# Designing a minibinder against a PemK/MazF family toxin

The target is a type II toxin-antitoxin system PemK/MazF family toxin from Actinomycetota.

Target sequence: MIAGLGHGQVWWADMDKVRPVVVLTRSGIAERLSRVVIAPVTGVVRDIPTEIPIGTEAGVADGSVVNVDNVQLVPVDRLLGRAGTIPEERWTEVCAAVAHMMGCSRAVPTLAEGSSPMR

Starting binder sequence: MKVSEKARRLLEILEENAEKLGPSSSAEADSVRRDLKEIVEEAERAEREGAPEEEMDELARRLRRMHKLQKSGFGAAKLSIEELERIMRAN

Modelled complex:
Amino acid sequence: MIAGLGHGQVWWADMDKVRPVVVLTRSGIAERLSRVVIAPVTGVVRDIPTEIPIGTEAGVADGSVVNVDNVQLVPVDRLLGRAGTIPEERWTEVCAAVAHMMGCSRAVPTLAEGSSPMR
Amino acid sequence: MKVSEKARRLLEILEENAEKLGPSSSAEADSVRRDLKEIVEEAERAEREGAPEEEMDELARRLRRMHKLQKSGFGAAKLSIEELERIMRAN
């Protein structure tokens, strides 16, 4: 478990090699889990809708992309150190990429504004 | 060696080799530098004040993670990691 772990955080992770990842598992829950969902960050760009450009504003090299097509569930002990955070105003881009990756073609069901955490 | 002393030595070695790190390793090094500085400060305070064993264990775990990250950057830059390993093994 990692106290304060939450979505939007960019971490250096011990994967096939040390690489940056974006935590997708939502804040509040992520810090209590032994495994979290992440999307890897890579410098190999294919320029497709499920790739989100990020750079030094998020703590990684300019020219990097978040690869939402390659989401993975990983043990939290693979998270070595914090690289940065996706700017809050850009998180909707990541959400849209996830919806695209999932093949979402219809409007998401409406929830009350400020949706309550699942209980 | 105390956690703070190990962290200081790793930080010194990072700074001594900073110019040899490539562009991709530079972002990694920035993260290591930031975290090692925090570990030094927190560990020195905790060691001075006699912090609970749990706090010291957490600092040691953070140090081991930074060591792994630093080794990755050094390896990518083709720098020797022998001194880093020696520091982490010191008693």

All structures and binding effects described here are computed predictions, with no experimental measurement behind them.

## Helix 2 beside the target's Trp12 and Arg82

The first mutant has phenylalanine in place of the binder's Asp35, and it is predicted to bind far worse than the starting design. Asp35, on helix 2, only grazes the target's Gly81 and Arg82. With phenylalanine, the binder cannot be placed reliably on the target, so there are no new contacts to inspect. A bulky ring may fit poorly so near the target's backbone.

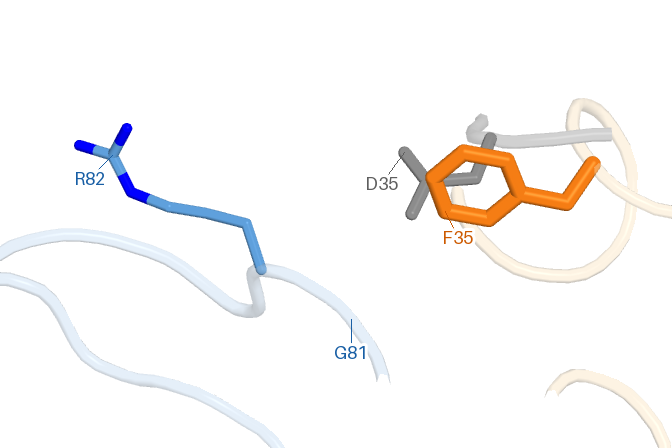
Phenylalanine (orange) in place of the binder's Asp35 (gray), with the target's Gly81 and Arg82 in blue. Here and below, any dashes link polar atoms that lie close in one sampled model; some don't hold up in repeat predictions, and the text doesn't count them.

Glutamine in place of the binder's Ser31, one turn earlier, also underperforms by a wide margin in silico. The serine hydrogen-bonds to the target's Trp12 and to the backbone of its Arg82, whereas the mutant has no dependable binding geometry. Glutamine can form hydrogen bonds too, but its amide lies farther from the helix and probably overshoots these partners.

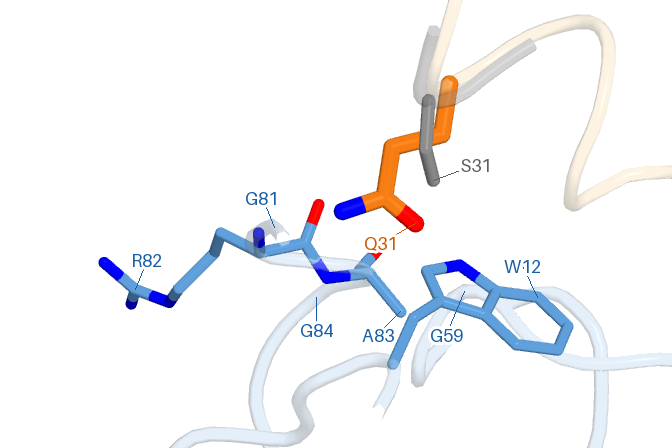
Glutamine in place of the binder's Ser31, overlaid on the earlier pose near the target's Trp12, Gly59 and Gly81 to Gly84.

## Helix 3 and the loop beyond it

Aspartate in place of the binder's Leu69 is predicted to impair binding severely. Leu69 reaches from helix 3 to rest against the target's Trp12, and without it the modelled complex becomes uncertain. The likely cost is twofold: a hydrophobic contact is removed, and a carboxylate that prefers water is set against a largely nonpolar surface.

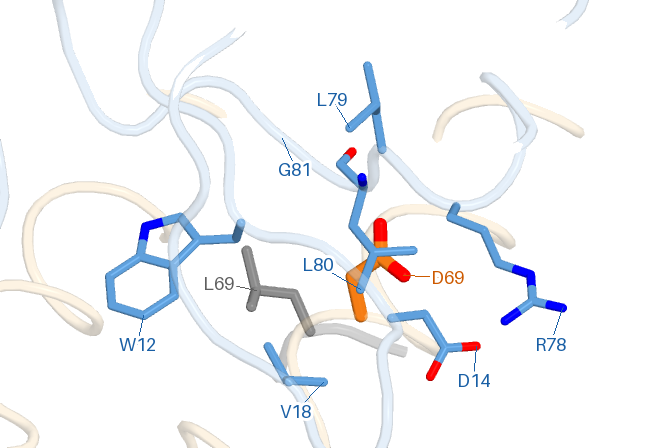
Aspartate in place of the binder's Leu69, overlaid on the earlier pose, with target residues including Trp12, Asp14, Val18 and Leu80.

With phenylalanine in place of Arg65, also on helix 3, the binder is predicted to bind much worse. Arg65 lies against the target's Leu80, a reminder that arginine has a hydrocarbon stem as well as a charged tip. Although phenylalanine is hydrophobic, it yields no convincing complex. Perhaps a rigid ring cannot follow the path of that flexible stem, or perhaps the charge matters.

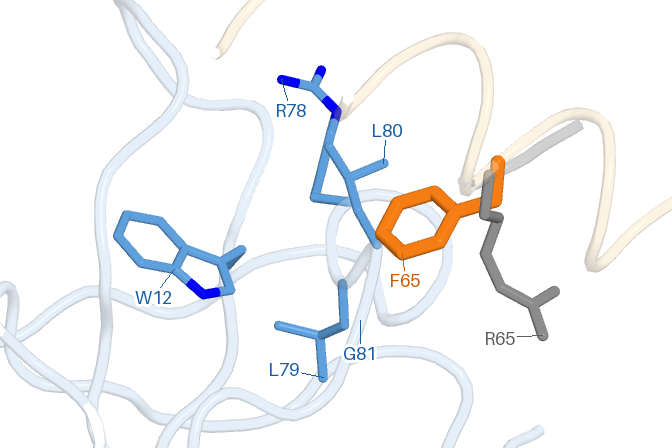
Phenylalanine in place of the binder's Arg65, superimposed on the earlier pose beside the target's Trp12 and Arg78 to Gly81.

Threonine in place of the binder's Ile81 underperforms heavily in silico. This loop residue has no persistent contact with the target, yet the mutant loses its well-defined placement. The contacts do not explain the result, though an effect on the binder's own fold is conceivable.

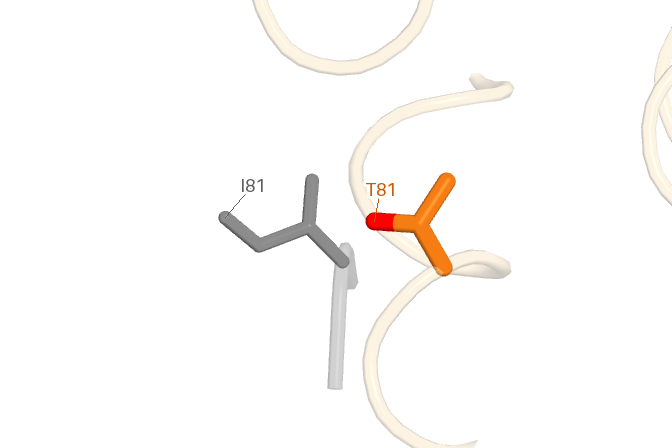
Threonine in place of the binder's Ile81, overlaid on the earlier pose, with no target residue near enough to draw.

## Along the target strand from Leu80 to Ala83

Aspartate in place of the binder's Ser31 is predicted to bind far worse than the starting design, still the running best. No trustworthy arrangement replaces the serine's hydrogen bonds to the target's Trp12 and Arg82. Aspartate is shorter than glutamine but still larger than serine, and its carboxylate cannot donate a hydrogen bond. Both results suggest a close-fitting site suited to a small hydroxyl.

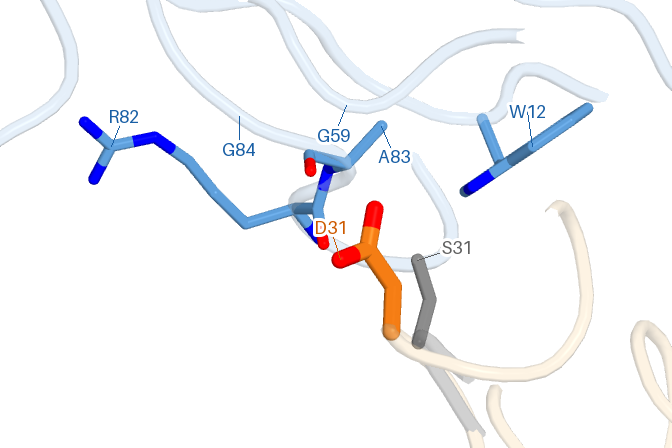
Aspartate in place of the binder's Ser31, superimposed on the earlier pose near the target's Trp12, Gly59 and Arg82 to Gly84.

The next mutant puts valine in place of both Arg34 and Arg65 of the binder, and the pair is predicted to impair binding greatly. Beforehand, Arg34 on helix 2 hydrogen-bonds to the backbone of the target's Arg82, while Arg65 leans on the target's Leu80. Afterward, the binder's position is unresolved. Valine probably lacks the reach for either role, but the loss cannot be assigned to one substitution.

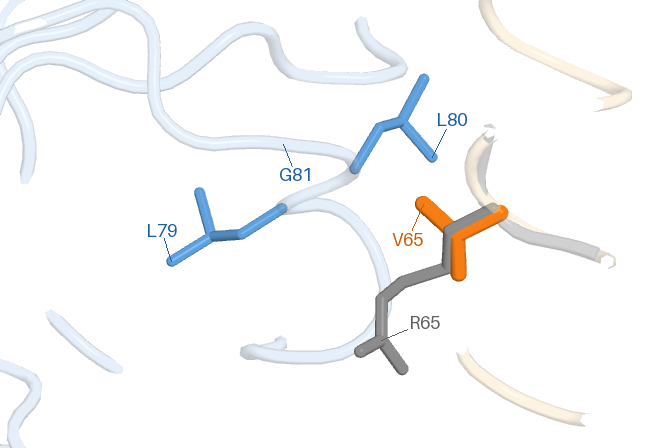
Valine in place of the binder's Arg65, overlaid on the earlier pose beside the target's Leu79, Leu80 and Gly81.

Asparagine in place of the binder's Asp35 is predicted to improve binding greatly, and this mutant becomes the running best. Where aspartate only brushed the strand, Asn35 hydrogen-bonds to the backbone of the target's Arg82. The two side chains are almost the same size, but the amide is neutral and can donate a hydrogen bond as well as accept one, which plausibly makes it a better partner for backbone.

Its neighbors on the binder adjust. Ser31 and Arg34 both give up their bonds to the target's Arg82 backbone. Ser31 now nestles against the target's Trp12, and Arg34 bonds to the backbone of the target's Ala83. The gain may come from this whole rearrangement.

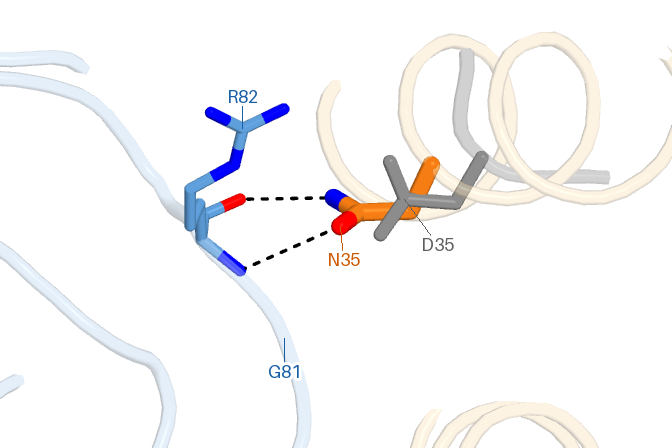
Asparagine in place of the binder's Asp35, with the target's Gly81 and Arg82.

Threonine in place of the binder's new Asn35 sharply underperforms the running best in silico. Thr35 keeps no lasting contact with the target. The binder's Ser31 and Arg34 return to the target's Arg82 backbone, Ser31 stops packing against the target's Trp12, and the binder's Ala27 loses a contact with the target's Val60. Being neutral and polar is apparently insufficient at position 35, where threonine's hydroxyl may fall short of the strand.

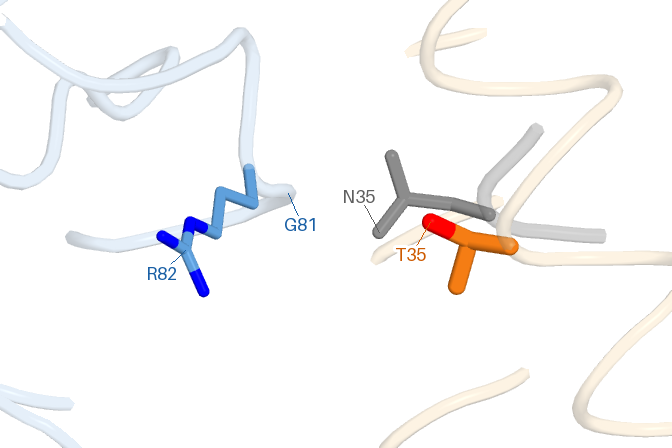
Threonine in place of the binder's Asn35, with the target's Gly81 and Arg82.

A mutant with tryptophan in place of the binder's Arg65 is predicted to bind much worse. The arginine's contact with the target's Leu80 gives way to a complex too uncertain to interpret. Together with the phenylalanine result, this suggests that more hydrophobic surface cannot stand in for a long, flexible, positive side chain here.

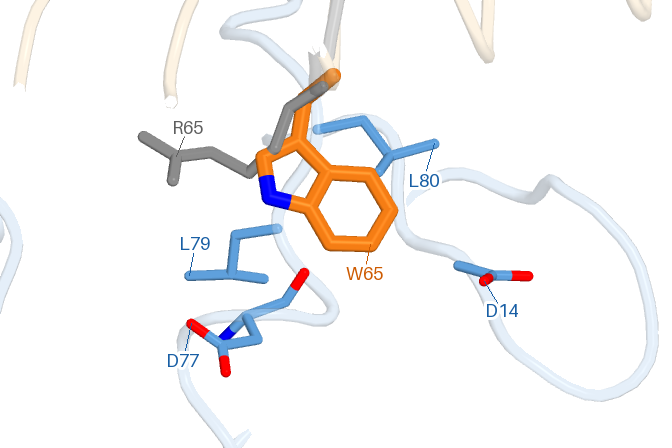
Tryptophan in place of the binder's Arg65, overlaid on the earlier pose near the target's Asp14, Asp77, Leu79 and Leu80.

## Helix 2 around the target's Trp12

Glutamine in place of the binder's Ser31, now alongside Asn35, is again predicted to impair binding severely. In the running best, the serine both hydrogen-bonds to the target's Trp12 and sits snugly against it. The mutant finds no reliable docking position, consistent with too little room for a longer side chain.

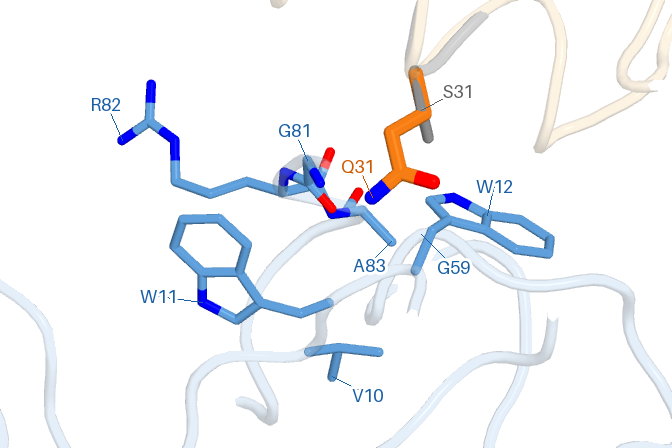
Glutamine in place of the binder's Ser31, superimposed on the earlier pose, with target residues including Trp12, Gly59 and Arg82.

Alanine in place of the binder's Ser26 outperforms the running best in silico and is carried forward with Asn35. Neither residue makes sustained contact with the target, so the interface offers no direct explanation. Alanine favors helices more than serine does, and it may steady the part of helix 2 that presents the contacting side chains.

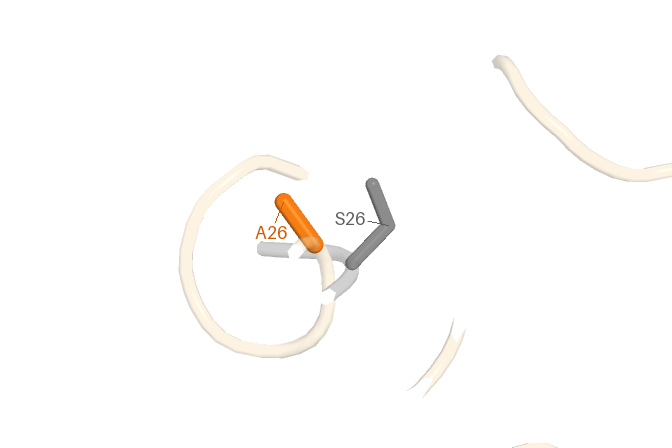
Alanine in place of the binder's Ser26, with no target residue close enough to show.

Tyrosine in place of the binder's Glu28, together with phenylalanine in place of its Arg34, leaves predicted binding about the same, and neither is kept. Tyr28 lies against the target's Trp12, as glutamate did. Phe34 loses the hydrogen bond to the target's Ala83 backbone and gains no stable contact in return. Both changes may be minor, or they may cancel. In this combination, at least, Arg34 is replaceable.

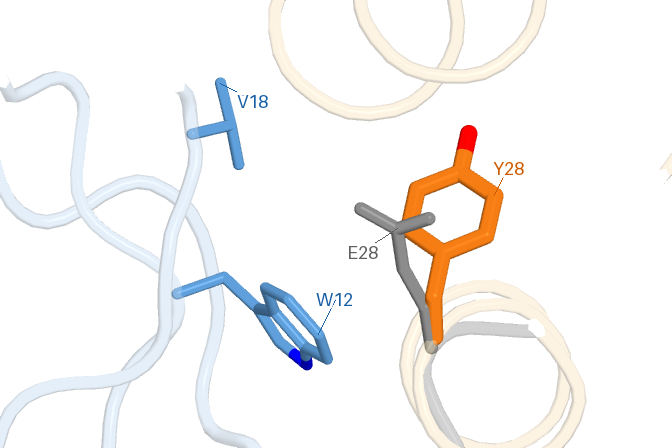
Tyrosine in place of the binder's Glu28, with the target's Trp12 and Val18.

Glutamine in place of the binder's Ser31, this time with both Ala26 and Asn35 present, is predicted to bind far worse. The serine's hydrogen bond and close fit with the target's Trp12 are again exchanged for an ill-defined complex. The same outcome in three backgrounds points to a local constraint that the other substitutions do not relieve.

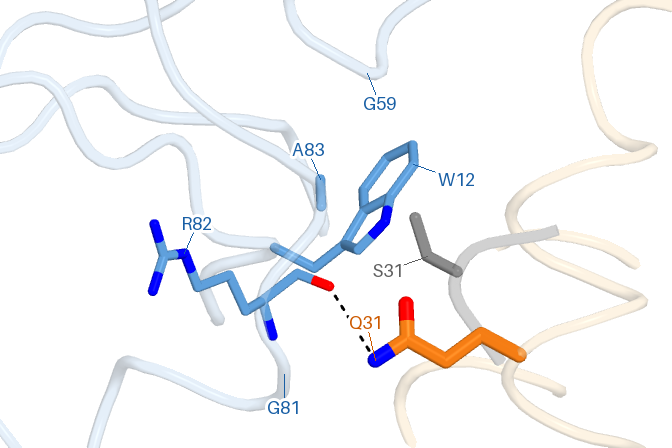
Glutamine in place of the binder's Ser31, with the target's Trp12, Gly59 and Gly81 to Ala83.

## The target's Trp12, Val18 and Leu80 patch

Glutamate in place of the binder's Leu69 underperforms drastically in silico. In the running best, the leucine touches both Trp12 and Leu80 of the target, while the mutant cannot be positioned with any certainty. Glutamate reaches farther than aspartate but fares similarly, which implicates the charge more than the length.

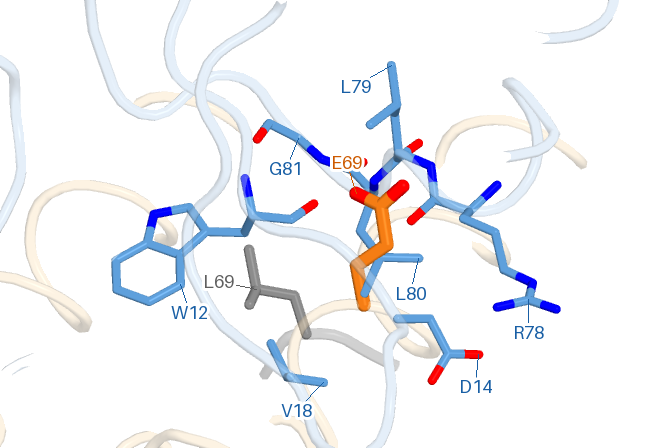
Glutamate in place of the binder's Leu69, overlaid on the earlier pose, with target residues including Trp12, Asp14, Val18 and Leu80.

Phenylalanine in place of the same Leu69 is predicted to impair binding, though less severely. The ring retains the target's Trp12 and Leu80 and also reaches its Val18. Nearby, the binder's Lys68 comes to press on the target's Asp14, while the binder's Ser72 loses touch with Val18. The chemistry seems suitable, but the extra bulk may disturb how helix 3 sits. Touching more residues need not mean a better fit.

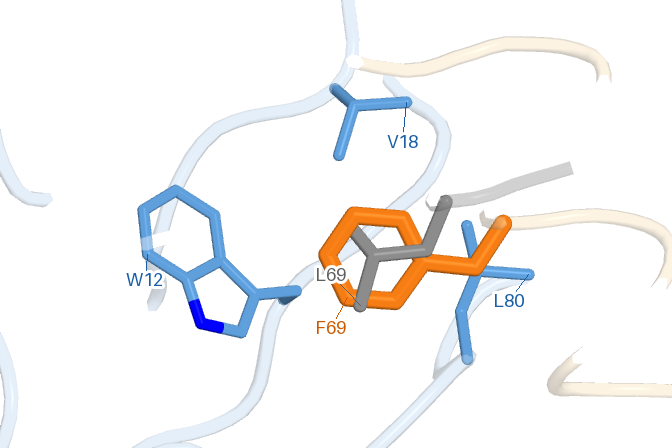
Phenylalanine in place of the binder's Leu69, with the target's Trp12, Val18 and Leu80.

With serine in place of Glu28 and aspartate in place of Asn35, the binder is predicted to bind much worse. Glu28 had rested on the target's Trp12 and Asn35 had bonded to the target's Arg82 backbone, but the mutant has no credible bound arrangement. Undoing the earlier gain at position 35 is a likely contributor. A shorter side chain at 28 may also cover the tryptophan less well, although its share is unknown.

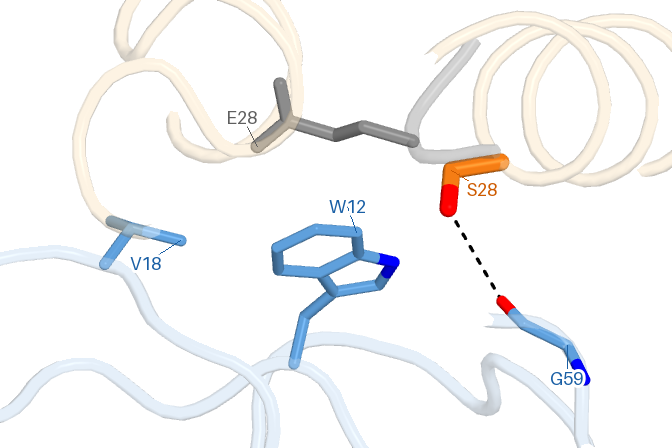
Serine in place of the binder's Glu28, with the target's Trp12, Val18 and Gly59.

Leucine in place of the binder's Glu28, combined with valine in place of its Leu69, is predicted to bind better, and both join the running best. Leu28 maintains the contact with the target's Trp12, now without a charge beside the ring. Val69 keeps the target's Trp12 and Leu80 and adds its Val18, and unlike phenylalanine it leaves the binder's Ser72 in contact. Aliphatic side chains of modest size seem to suit this patch, but neither substitution is tested alone, so the credit belongs to the pair.

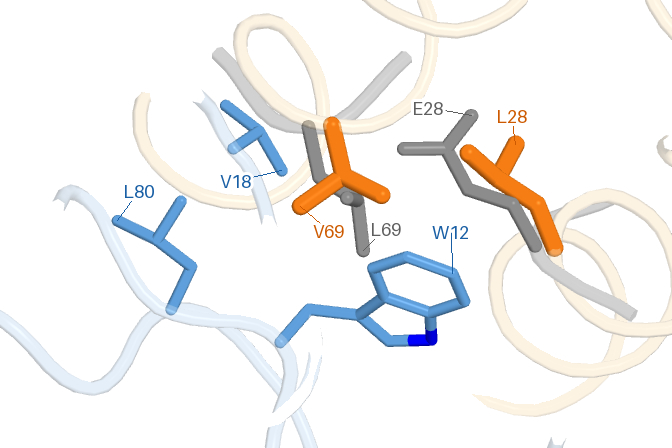
Leucine in place of the binder's Glu28 and valine in place of its Leu69, with the target's Trp12, Val18 and Leu80.

## The target loop around Val60

Glutamate in place of the binder's Ala27, with phenylalanine in place of its Arg61, underperforms in silico and is not retained. Ala27 touches the target's Val60, and the longer Glu27 extends that contact to the target's Thr56, Gly59 and Ala61. Position 61 of the binder, on helix 3, has no regular partner on the target before or after. Drawing a carboxylate against uncharged residues may be costly, or the new ring may affect the binder itself, but the contacts cannot distinguish these explanations.

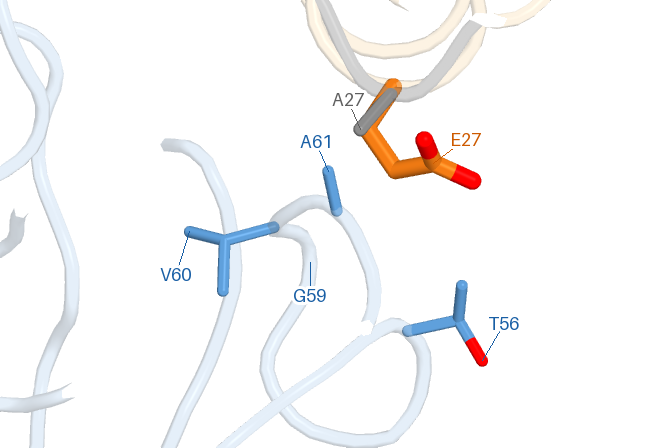
Glutamate in place of the binder's Ala27, with the target's Thr56, Gly59, Val60 and Ala61.

## The interface as a whole

The best design overall carries Ala26, Leu28, Asn35 and Val69. Its interface is modelled with confidence, and it is predicted to bind far better than the starting design.

Final binder sequence: MKVSEKARRLLEILEENAEKLGPSSAALADSVRRNLKEIVEEAERAEREGAPEEEMDELARRLRRMHKVQKSGFGAAKLSIEELERIMRAN

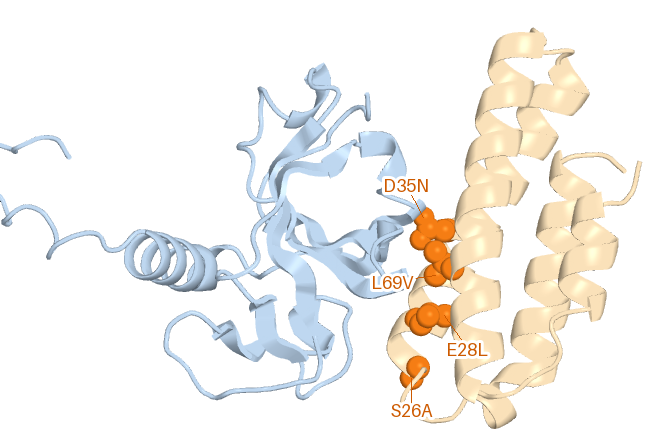
The final complex, with the target in pale blue, the binder in pale orange and the side chains that differ from the start as orange spheres.

The predictions favor a binder that covers the target's Trp12, Val18 and Leu80 while hydrogen-bonding to the adjacent strand. On helix 2, that means a small serine at 31 against the target's Trp12 and a neutral amide at 35 for the target's Arg82 backbone. The binder's Ala27 meets the target's Val60, and its Arg34 bonds to the target's Ala83 backbone, though that bond appears less essential. Alanine is preferred to serine at 26, away from direct contact.

The hydrophobic patch is best served by the binder's Leu28 and Val69 together. Around them, helix 3 keeps a long, flexible Arg65 against the target's Leu80. It also supplies Lys68, which forms a salt bridge with the target's Asp14 and lies across its Val18 and Leu80, and Ser72, which meets the same Val18. Neither Lys68 nor Ser72 is tested by substitution.

The predictions disfavor larger side chains at binder position 31, acidic residues or a bulky ring at 69, aromatics at 65, and phenylalanine, threonine or aspartate at 35. They also favor keeping the binder's Ile81 over threonine, even though it makes no lasting contact with the target.